Side-chain swaps in a minibinder against Rpo11

The target was DNA-directed RNA polymerase subunit Rpo11 from Methanothermobacter thermautotrophicus.

Target sequence: MEVILDKRNEMEIVFEGETHTLCNVLRSILMEDEKVKAAAYSIDHPIVGEPQLYIRAGSPKKSLKAAAETLRDRCDEFRRLIESL

Starting binder sequence: NHMSAAEQLKALLIALLILFDEVANLLIRVLDHMDTIDTGGIGDGERKRKEKEIKEYIAQTGATLKEFAKTLNRYKILDAKYRAKNGLPPAQ

Folding the sequences together gives this model.
Amino acid sequence: MEVILDKRNEMEIVFEGETHTLCNVLRSILMEDEKVKAAAYSIDHPIVGEPQLYIRAGSPKKSLKAAAETLRDRCDEFRRLIESL
Amino acid sequence: NHMSAAEQLKALLIALLILFDEVANLLIRVLDHMDTIDTGGIGDGERKRKEKEIKEYIAQTGATLKEFAKTLNRYKILDAKYRAKNGLPPAQ
């Protein structure tokens, strides 16, 4: 993980390890947050192919933390459902 | 060696969810440390220790995401084989 943009209302993060699934899930959760003005996922280099997550919000780090907490809670909930089958 | 394809897919899905939980927790720890450093009020020793921990959590996140990608690929391969054998359409 590398923070490549860190402004008051904008943040951009590169997630090493090439998982499009994580960035798409985080982007989806961020778009549900009323405090998030924009969330986007892109790959800026065709050969390197590292996913980038862009966030524009009043407090991008707080919004990203809330999204990570939601992801964890949803993963725990879904895992418990699967384990009970 | 008696696991059905359905049981193997279930196990891989559980593993993927565990790996995502680990990434989420590592990201939370990084963001908490960044907030603590930005807020201030800690000594230079504690700040340097938290900066070192941030680097360690970032490295662990990278390793966990690599393992997630490998596990997801195994899931996709097994799922495609299962669907082909059972006359089901490919996943999207």

All structures and outcomes were computed, with each verdict resting on a score for the modelled interface rather than on an experiment.

1. The first trial swapped binder K to Y at position 10, I to Q at 18 and I to V at 58. K10 had hydrogen-bonded to the backbone of target I82 and L85, while I18 touched target R79 and I58 touched target M1. The variant ranked lower than the start, which remained the running best. V58 kept its contact, but Y10 and Q18 only grazed the target, so the lost hydrogen bonds and looser packing were plausible causes.

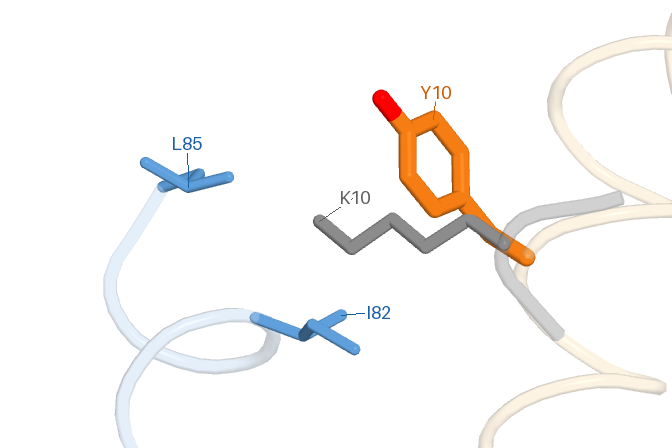
K to Y at position 10 near target I82 and L85, with the old side chain gray, the new one orange and target residues blue. Throughout, dashed lines are the polar contacts of just the one model drawn; the text counts only contacts that most of the models share.

2. Three swaps fell in the binder's first helix: D to W at position 21, I to K at 28 and D to Q at 32. D21 had sat near target D76, I28 against target K65, A68 and E69, and D32 in a salt bridge with target K65. The result was a predicted loss. W21 lay against target R72, C75 and D76, but the salt bridge vanished and K28 brought positive charge near target R72, which may have outweighed the added packing.

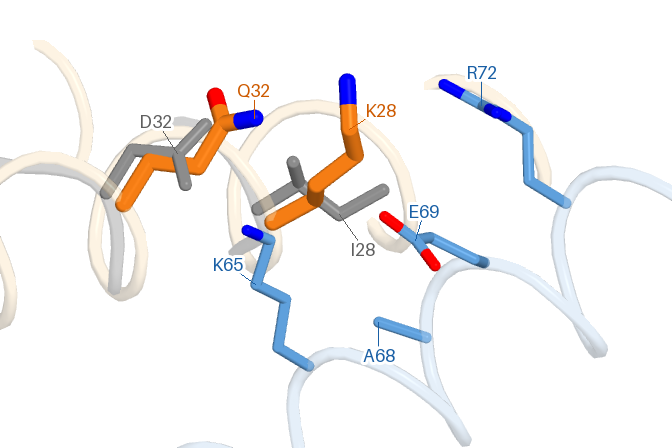
I to K at position 28 and D to Q at 32, with target K65, A68, E69 and R72.

3. A single swap, D to I at position 21, replaced the carboxylate beside target D76. It was expected to enhance affinity, and this design became the running best. I21 rested on target C75 and D76, and binder N25 gained a hydrogen bond to target R72. Relief of repulsion between two acidic side chains was the likely benefit.

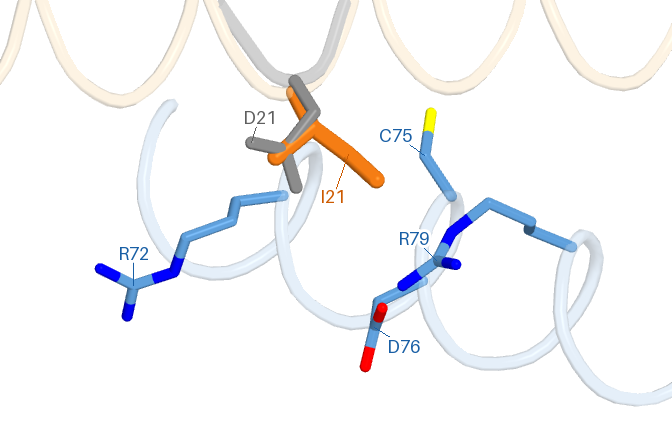
D to I at position 21, with target R72, C75, D76 and R79.

4. With I21 carried forward, this trial swapped I to E at position 14, F to V at 20 and I to E at 28. On the target, I14 had touched R79, I82 and E83; F20 had touched T21, L22 and C75; and I28 had touched K65, A68 and E69. The predicted loss was large. E14 and E28 formed salt bridges with target R79 and R72, respectively, but E14 also approached target E83. The smaller V20 met target L22, L71 and C75. The ion pairs probably could not repay the loss of so much nonpolar surface.

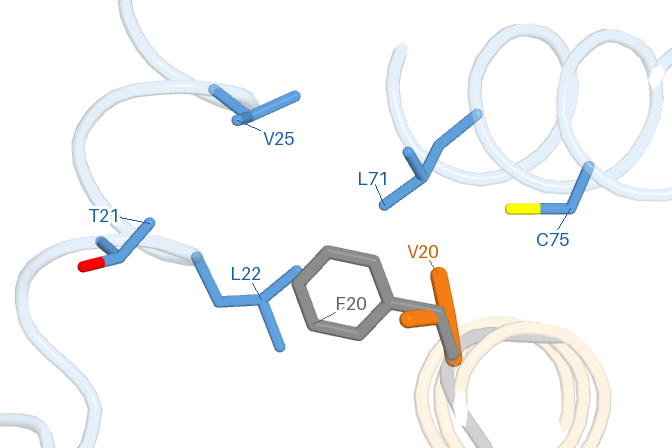
F to V at position 20, with target T21, L22, V25, L71 and C75.

5. Swapping K to R at position 10 altered the residue that hydrogen-bonded to the backbone of target I82 and L85. The rank was essentially unchanged, and the swap was not kept. R10 preserved both bonds and added one to the backbone of target E83. Either long, positive side chain seemed able to serve these exposed backbone groups.

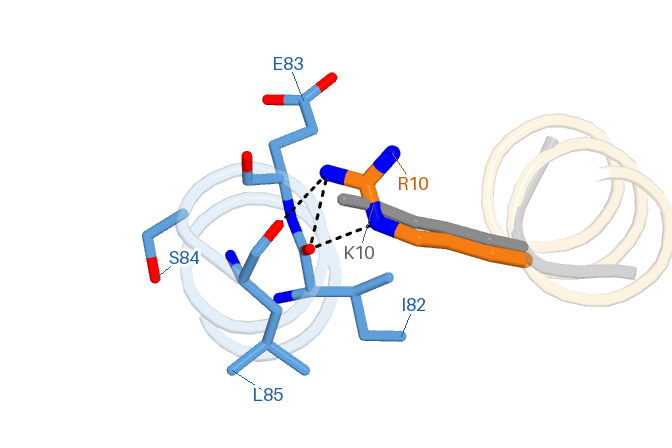
K to R at position 10, with target I82, E83, S84 and L85.

6. Next came I to K at position 14, I to A at 21 and L to Q at 31. I14 had covered target R79, I82 and E83, I21 target C75 and D76, and L31 target K61, L64 and K65. This was a far poorer predicted binder. It could not be placed reliably on the target, so its contacts were unknown. Removing three large nonpolar side chains along one helix may have left too little to anchor it.

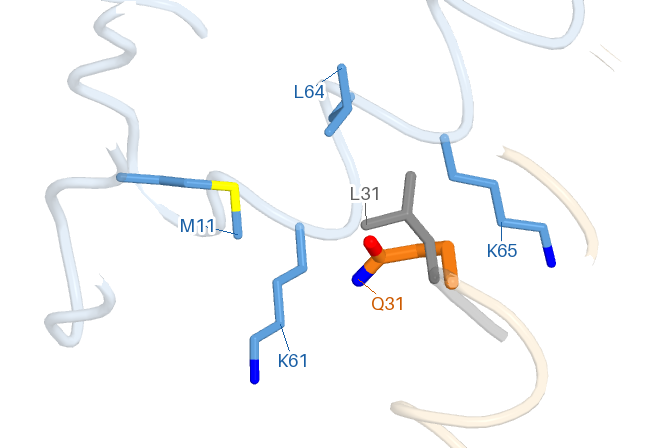
L to Q at position 31, with target M11, K61, L64 and K65.

7. This trial combined L to M at position 13, A to I at 24 and A to L at 69. L13 had touched target I82, A24 had faced target L71 and R72, and A69 had just brushed target T19. The variant ranked about level with the running best and was set aside. M13 kept its partner, I24 also reached target A68, and L69 stayed peripheral. Contacts lost by binder K10, I14 and L17 may have offset the extra packing.

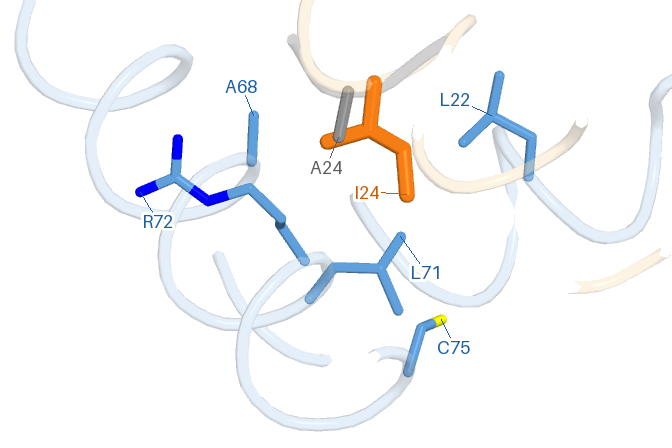
A to I at position 24, with target L22, A68, L71, R72 and C75.

8. The swaps were I to W at position 21 and, in the second helix, I to N at 58 and L to R at 65. I21 had met target C75 and D76, I58 target M1, and L65 target E18 and L22. The design was far inferior by the score. W21 shifted to target R72 and D76, N58 scarcely reached target M1, and R65 left target L22 to bond with G17 and E18. Lost nonpolar packing was a likely cause, though no single swap could be blamed.

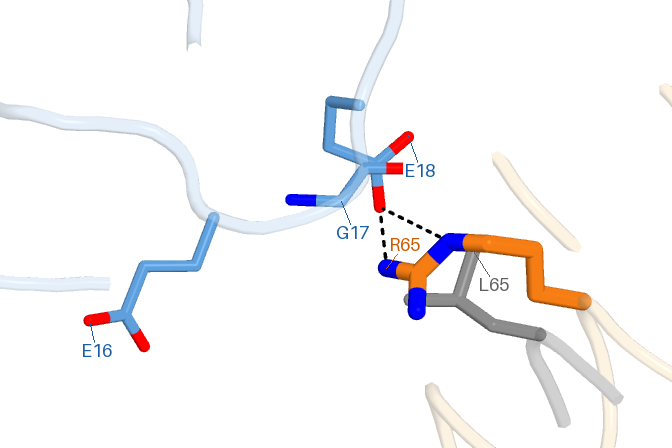
L to R at position 65, with target E16, G17 and E18 and the old binder overlaid on the new pose.

9. Here L to E at position 17 joined N to Y at 25 and L to R at 65. L17 had nestled among target C75, F78 and R79, N25 had hydrogen-bonded to target R72, and L65 had touched target E18 and L22. The variant ranked far lower. No dependable binding arrangement emerged, so contacts offered no explanation. Charged groups are costly to remove from water, which may have made them poor substitutes for two interface leucines.

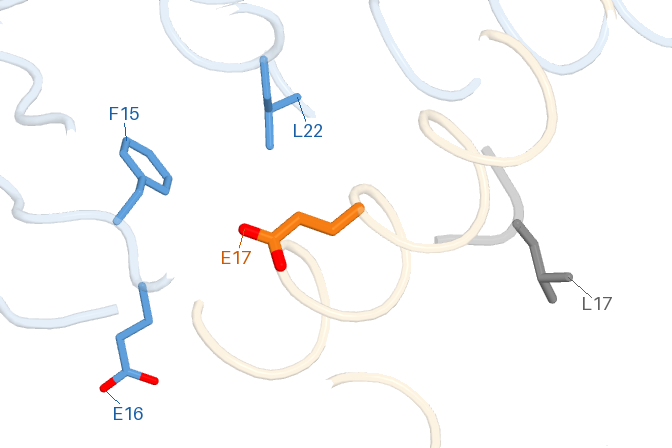
L to E at position 17, with target F15, E16 and L22 and the old binder superimposed on the new pose.

10. The swap of L to Q at position 31 was now made alone, where leucine had lain against target K61, L64 and K65. It was expected to reduce affinity. Q31 touched the same three residues, but binder L27 lost contact with target L64 and A68. A leucine and the hydrocarbon stems of two lysines make a largely nonpolar patch, which probably suited an amide less well.

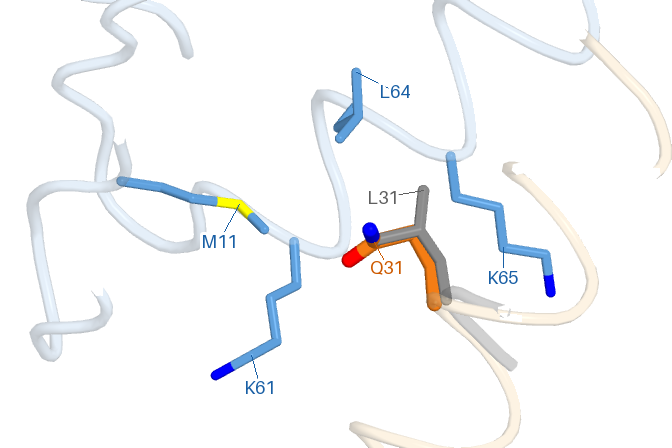
L to Q at position 31, with target M11, K61, L64 and K65.

11. This trial swapped I to N at position 14, L to M at 17 and N to W at 25. I14 had contacted target R79, I82 and E83, L17 target C75, F78 and R79, and N25 target R72. A poorer predicted binder resulted. M17 kept the leucine's partners, N14 retained only a hydrogen bond to target R79, and W25 leaned on target R72 without hydrogen bonding. Uncovering target I82, which binder L13 also left, may have contributed.

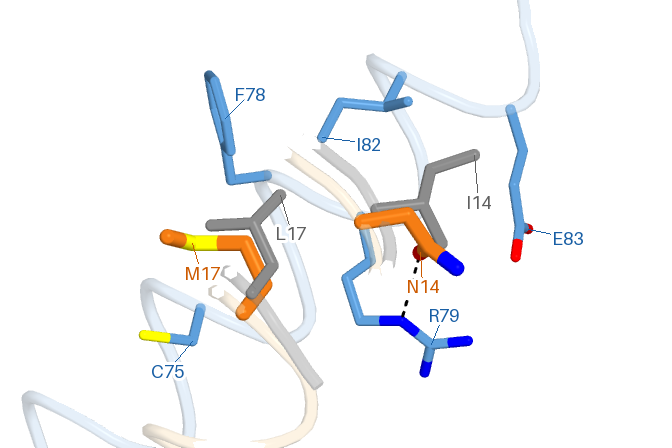
L to M at position 17 and I to N at 14, with target C75, F78, R79, I82 and E83.

12. Swapping I to Y at position 28 put an aromatic ring where isoleucine had touched target K65, A68 and E69. Predicted affinity hardly moved, and the running best stood. Y28 still covered target K65 and E69, while nearby binder residues gained some contacts and lost others. The site apparently accepted more than one bulky, uncharged shape.

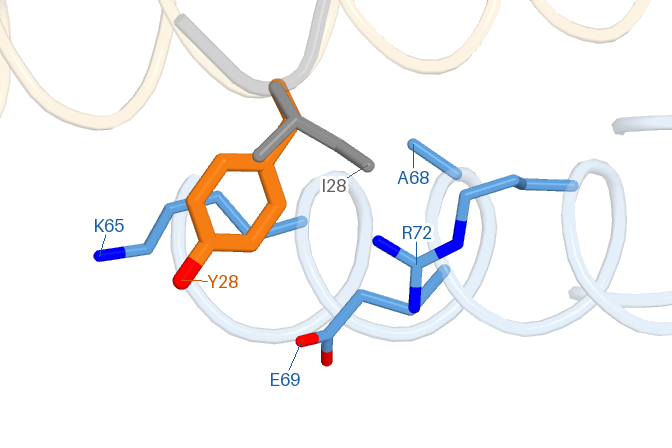
I to Y at position 28, with target K65, A68, E69 and R72.

13. The next swap, I to N at position 21, replaced the side chain resting on target C75 and D76. The two designs ranked about equally, so I21 stayed. N21 gave up that packing and hydrogen-bonded to the backbone of target R72. Because asparagine resembles aspartate without its charge, this suggested that the predicted gain in trial 3 came mainly from removing repulsion.

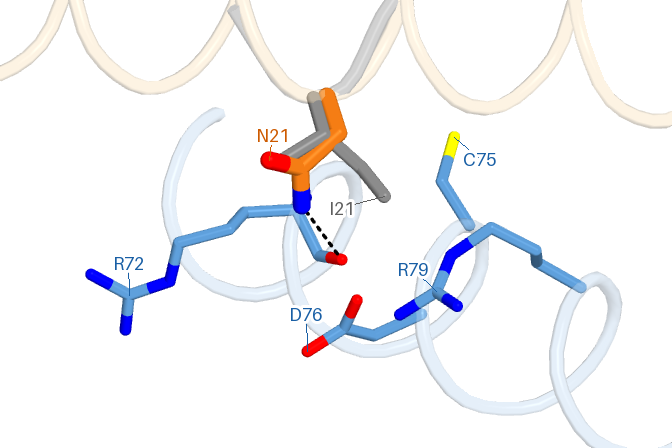
I to N at position 21, with target R72, C75, D76 and R79.

14. This trial made I to Q at position 18, A to W at 24 and M to E at 34. I18 had touched target R79, A24 target L71 and R72, and M34 target K61. The combination was inferior by the score. Q18 kept its contact, E34 formed a salt bridge with target K61, and W24 added target L22, V25, L26 and A68. However, binder K10 lost both backbone hydrogen bonds and L17 left target C75, perhaps because the large ring displaced the helix.

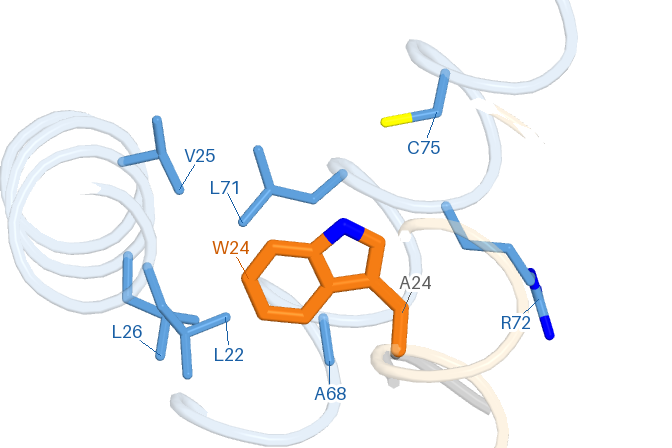
A to W at position 24, with target L22, V25, L26, A68, L71, R72 and C75.

15. The swaps were F to M at position 20, V to F at 23 and T to E at 36. F20 had touched target T21, L22 and C75, V23 had touched only target L22, and T36 had no lasting partner. A slight predicted gain made this the running best, with all three swaps carried forward. M20 held target L22 and C75, F23 extended to target F15, and E36 remained free. Repacking around target L22 may have helped, but no swap was tested alone.

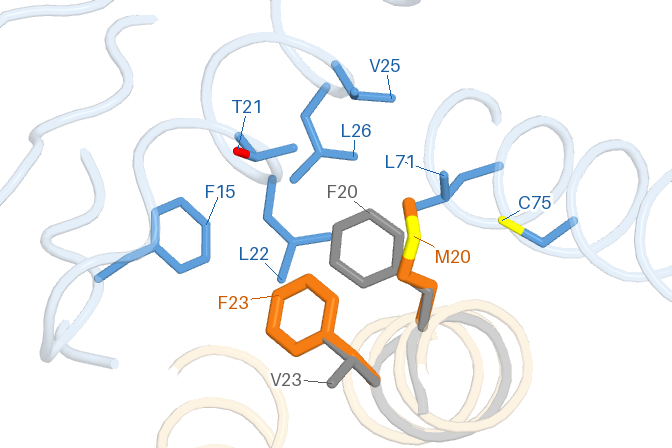
F to M at position 20 and V to F at 23, with target residues including F15, T21, L22 and C75.

16. Three side chains were shortened: L to A at position 17, F to V at 23 and I to T at 58. L17 had met target C75, F78 and R79, F23 target F15 and L22, and I58 target M1. The variant was comparable by the score and was not adopted. A17 kept only target R79, V23 only target L22, and T58 still touched target M1. The contacts did not explain why thinner packing cost so little, and the result cautioned against crediting F23 alone for trial 15.

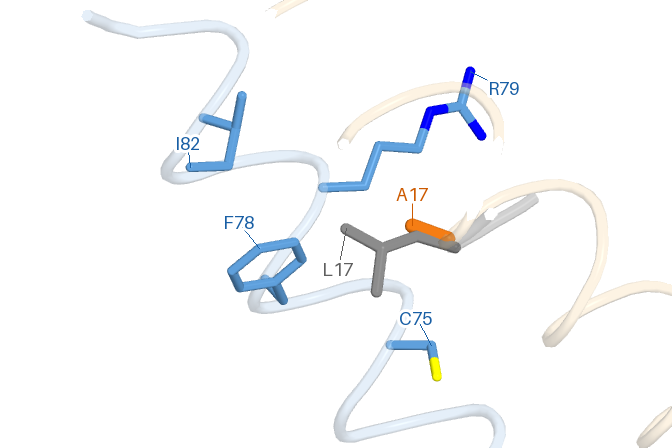
L to A at position 17, with target C75, F78, R79 and I82.

17. This trial swapped D to I at position 35, T to E at 39 and T to M at 61. D35 and T39 had made no consistent contact, and T61 had only skimmed target M1. The design ranked slightly higher and became the running best. I35 lay against target K61 and K62, E39 formed a salt bridge with target K62, and binder M61 reached target M1 and F15. Together the swaps probably extended the edge of the interface, although their separate shares were unknown.

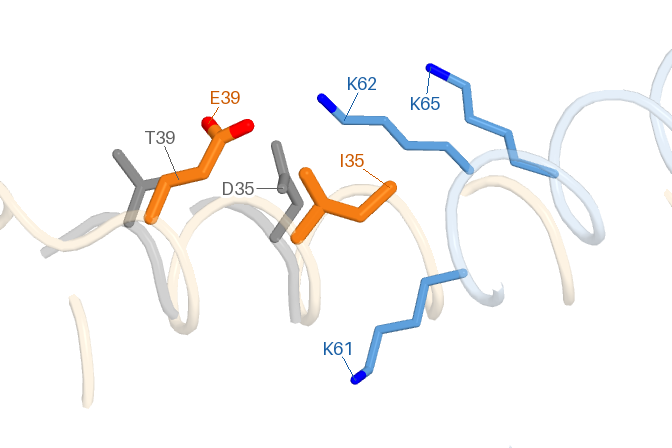
D to I at position 35 and T to E at 39, with target K61, K62 and K65.

The best design overall came from trial 17 and carried I21 from trial 3, M20, F23 and E36 from trial 15, and the new I35, E39 and M61. It ranked far higher than the start, and its interface was predicted with confidence.

Final binder sequence: NHMSAAEQLKALLIALLILMIEFANLLIRVLDHMIEIDEGGIGDGERKRKEKEIKEYIAQMGATLKEFAKTLNRYKILDAKYRAKNGLPPAQ

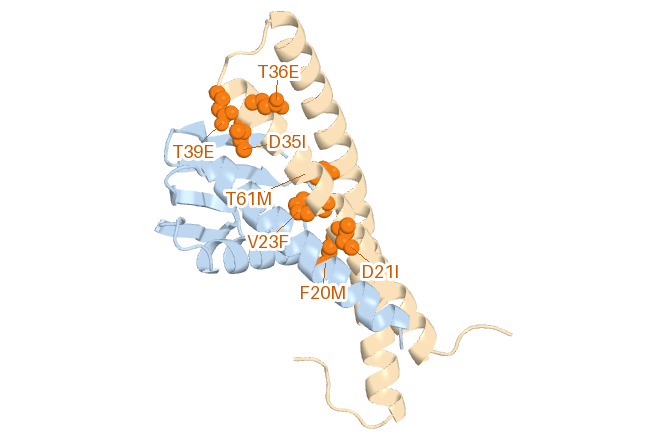
The final complex, with the target pale blue, the binder pale orange and side chains that differ from the start as orange spheres.

The predictions favored a long, mostly nonpolar face on the binder's first helix. I14, L17 and I18 covered the target from C75 to E83, M20 and F23 gathered around target L22, and L27, I28 and L31 followed the target helix from K61 to E69. The clearest single-swap evidence supported leucine over glutamine at position 31 and an uncharged residue, isoleucine or asparagine, at 21. Position 10 suited lysine or arginine, 28 accepted isoleucine or tyrosine, and 24 tolerated alanine or, alongside other swaps, isoleucine. Bulk at 17 and 23 appeared dispensable in one combination. At the rim, binder D32, D38 and E39 paired with target lysines, while I35 and M61 widened the nonpolar contact.

The predictions argued against an acid at position 21, opposite target D76. With less certainty, because the swaps came in groups, they also disfavored polar residues at 14 and 18, charges at 17, 28 and 65, and tryptophan at 21 or 24. Designs that traded nonpolar packing for new salt bridges ranked lower, whereas the best design kept that packing and added contacts at its edge.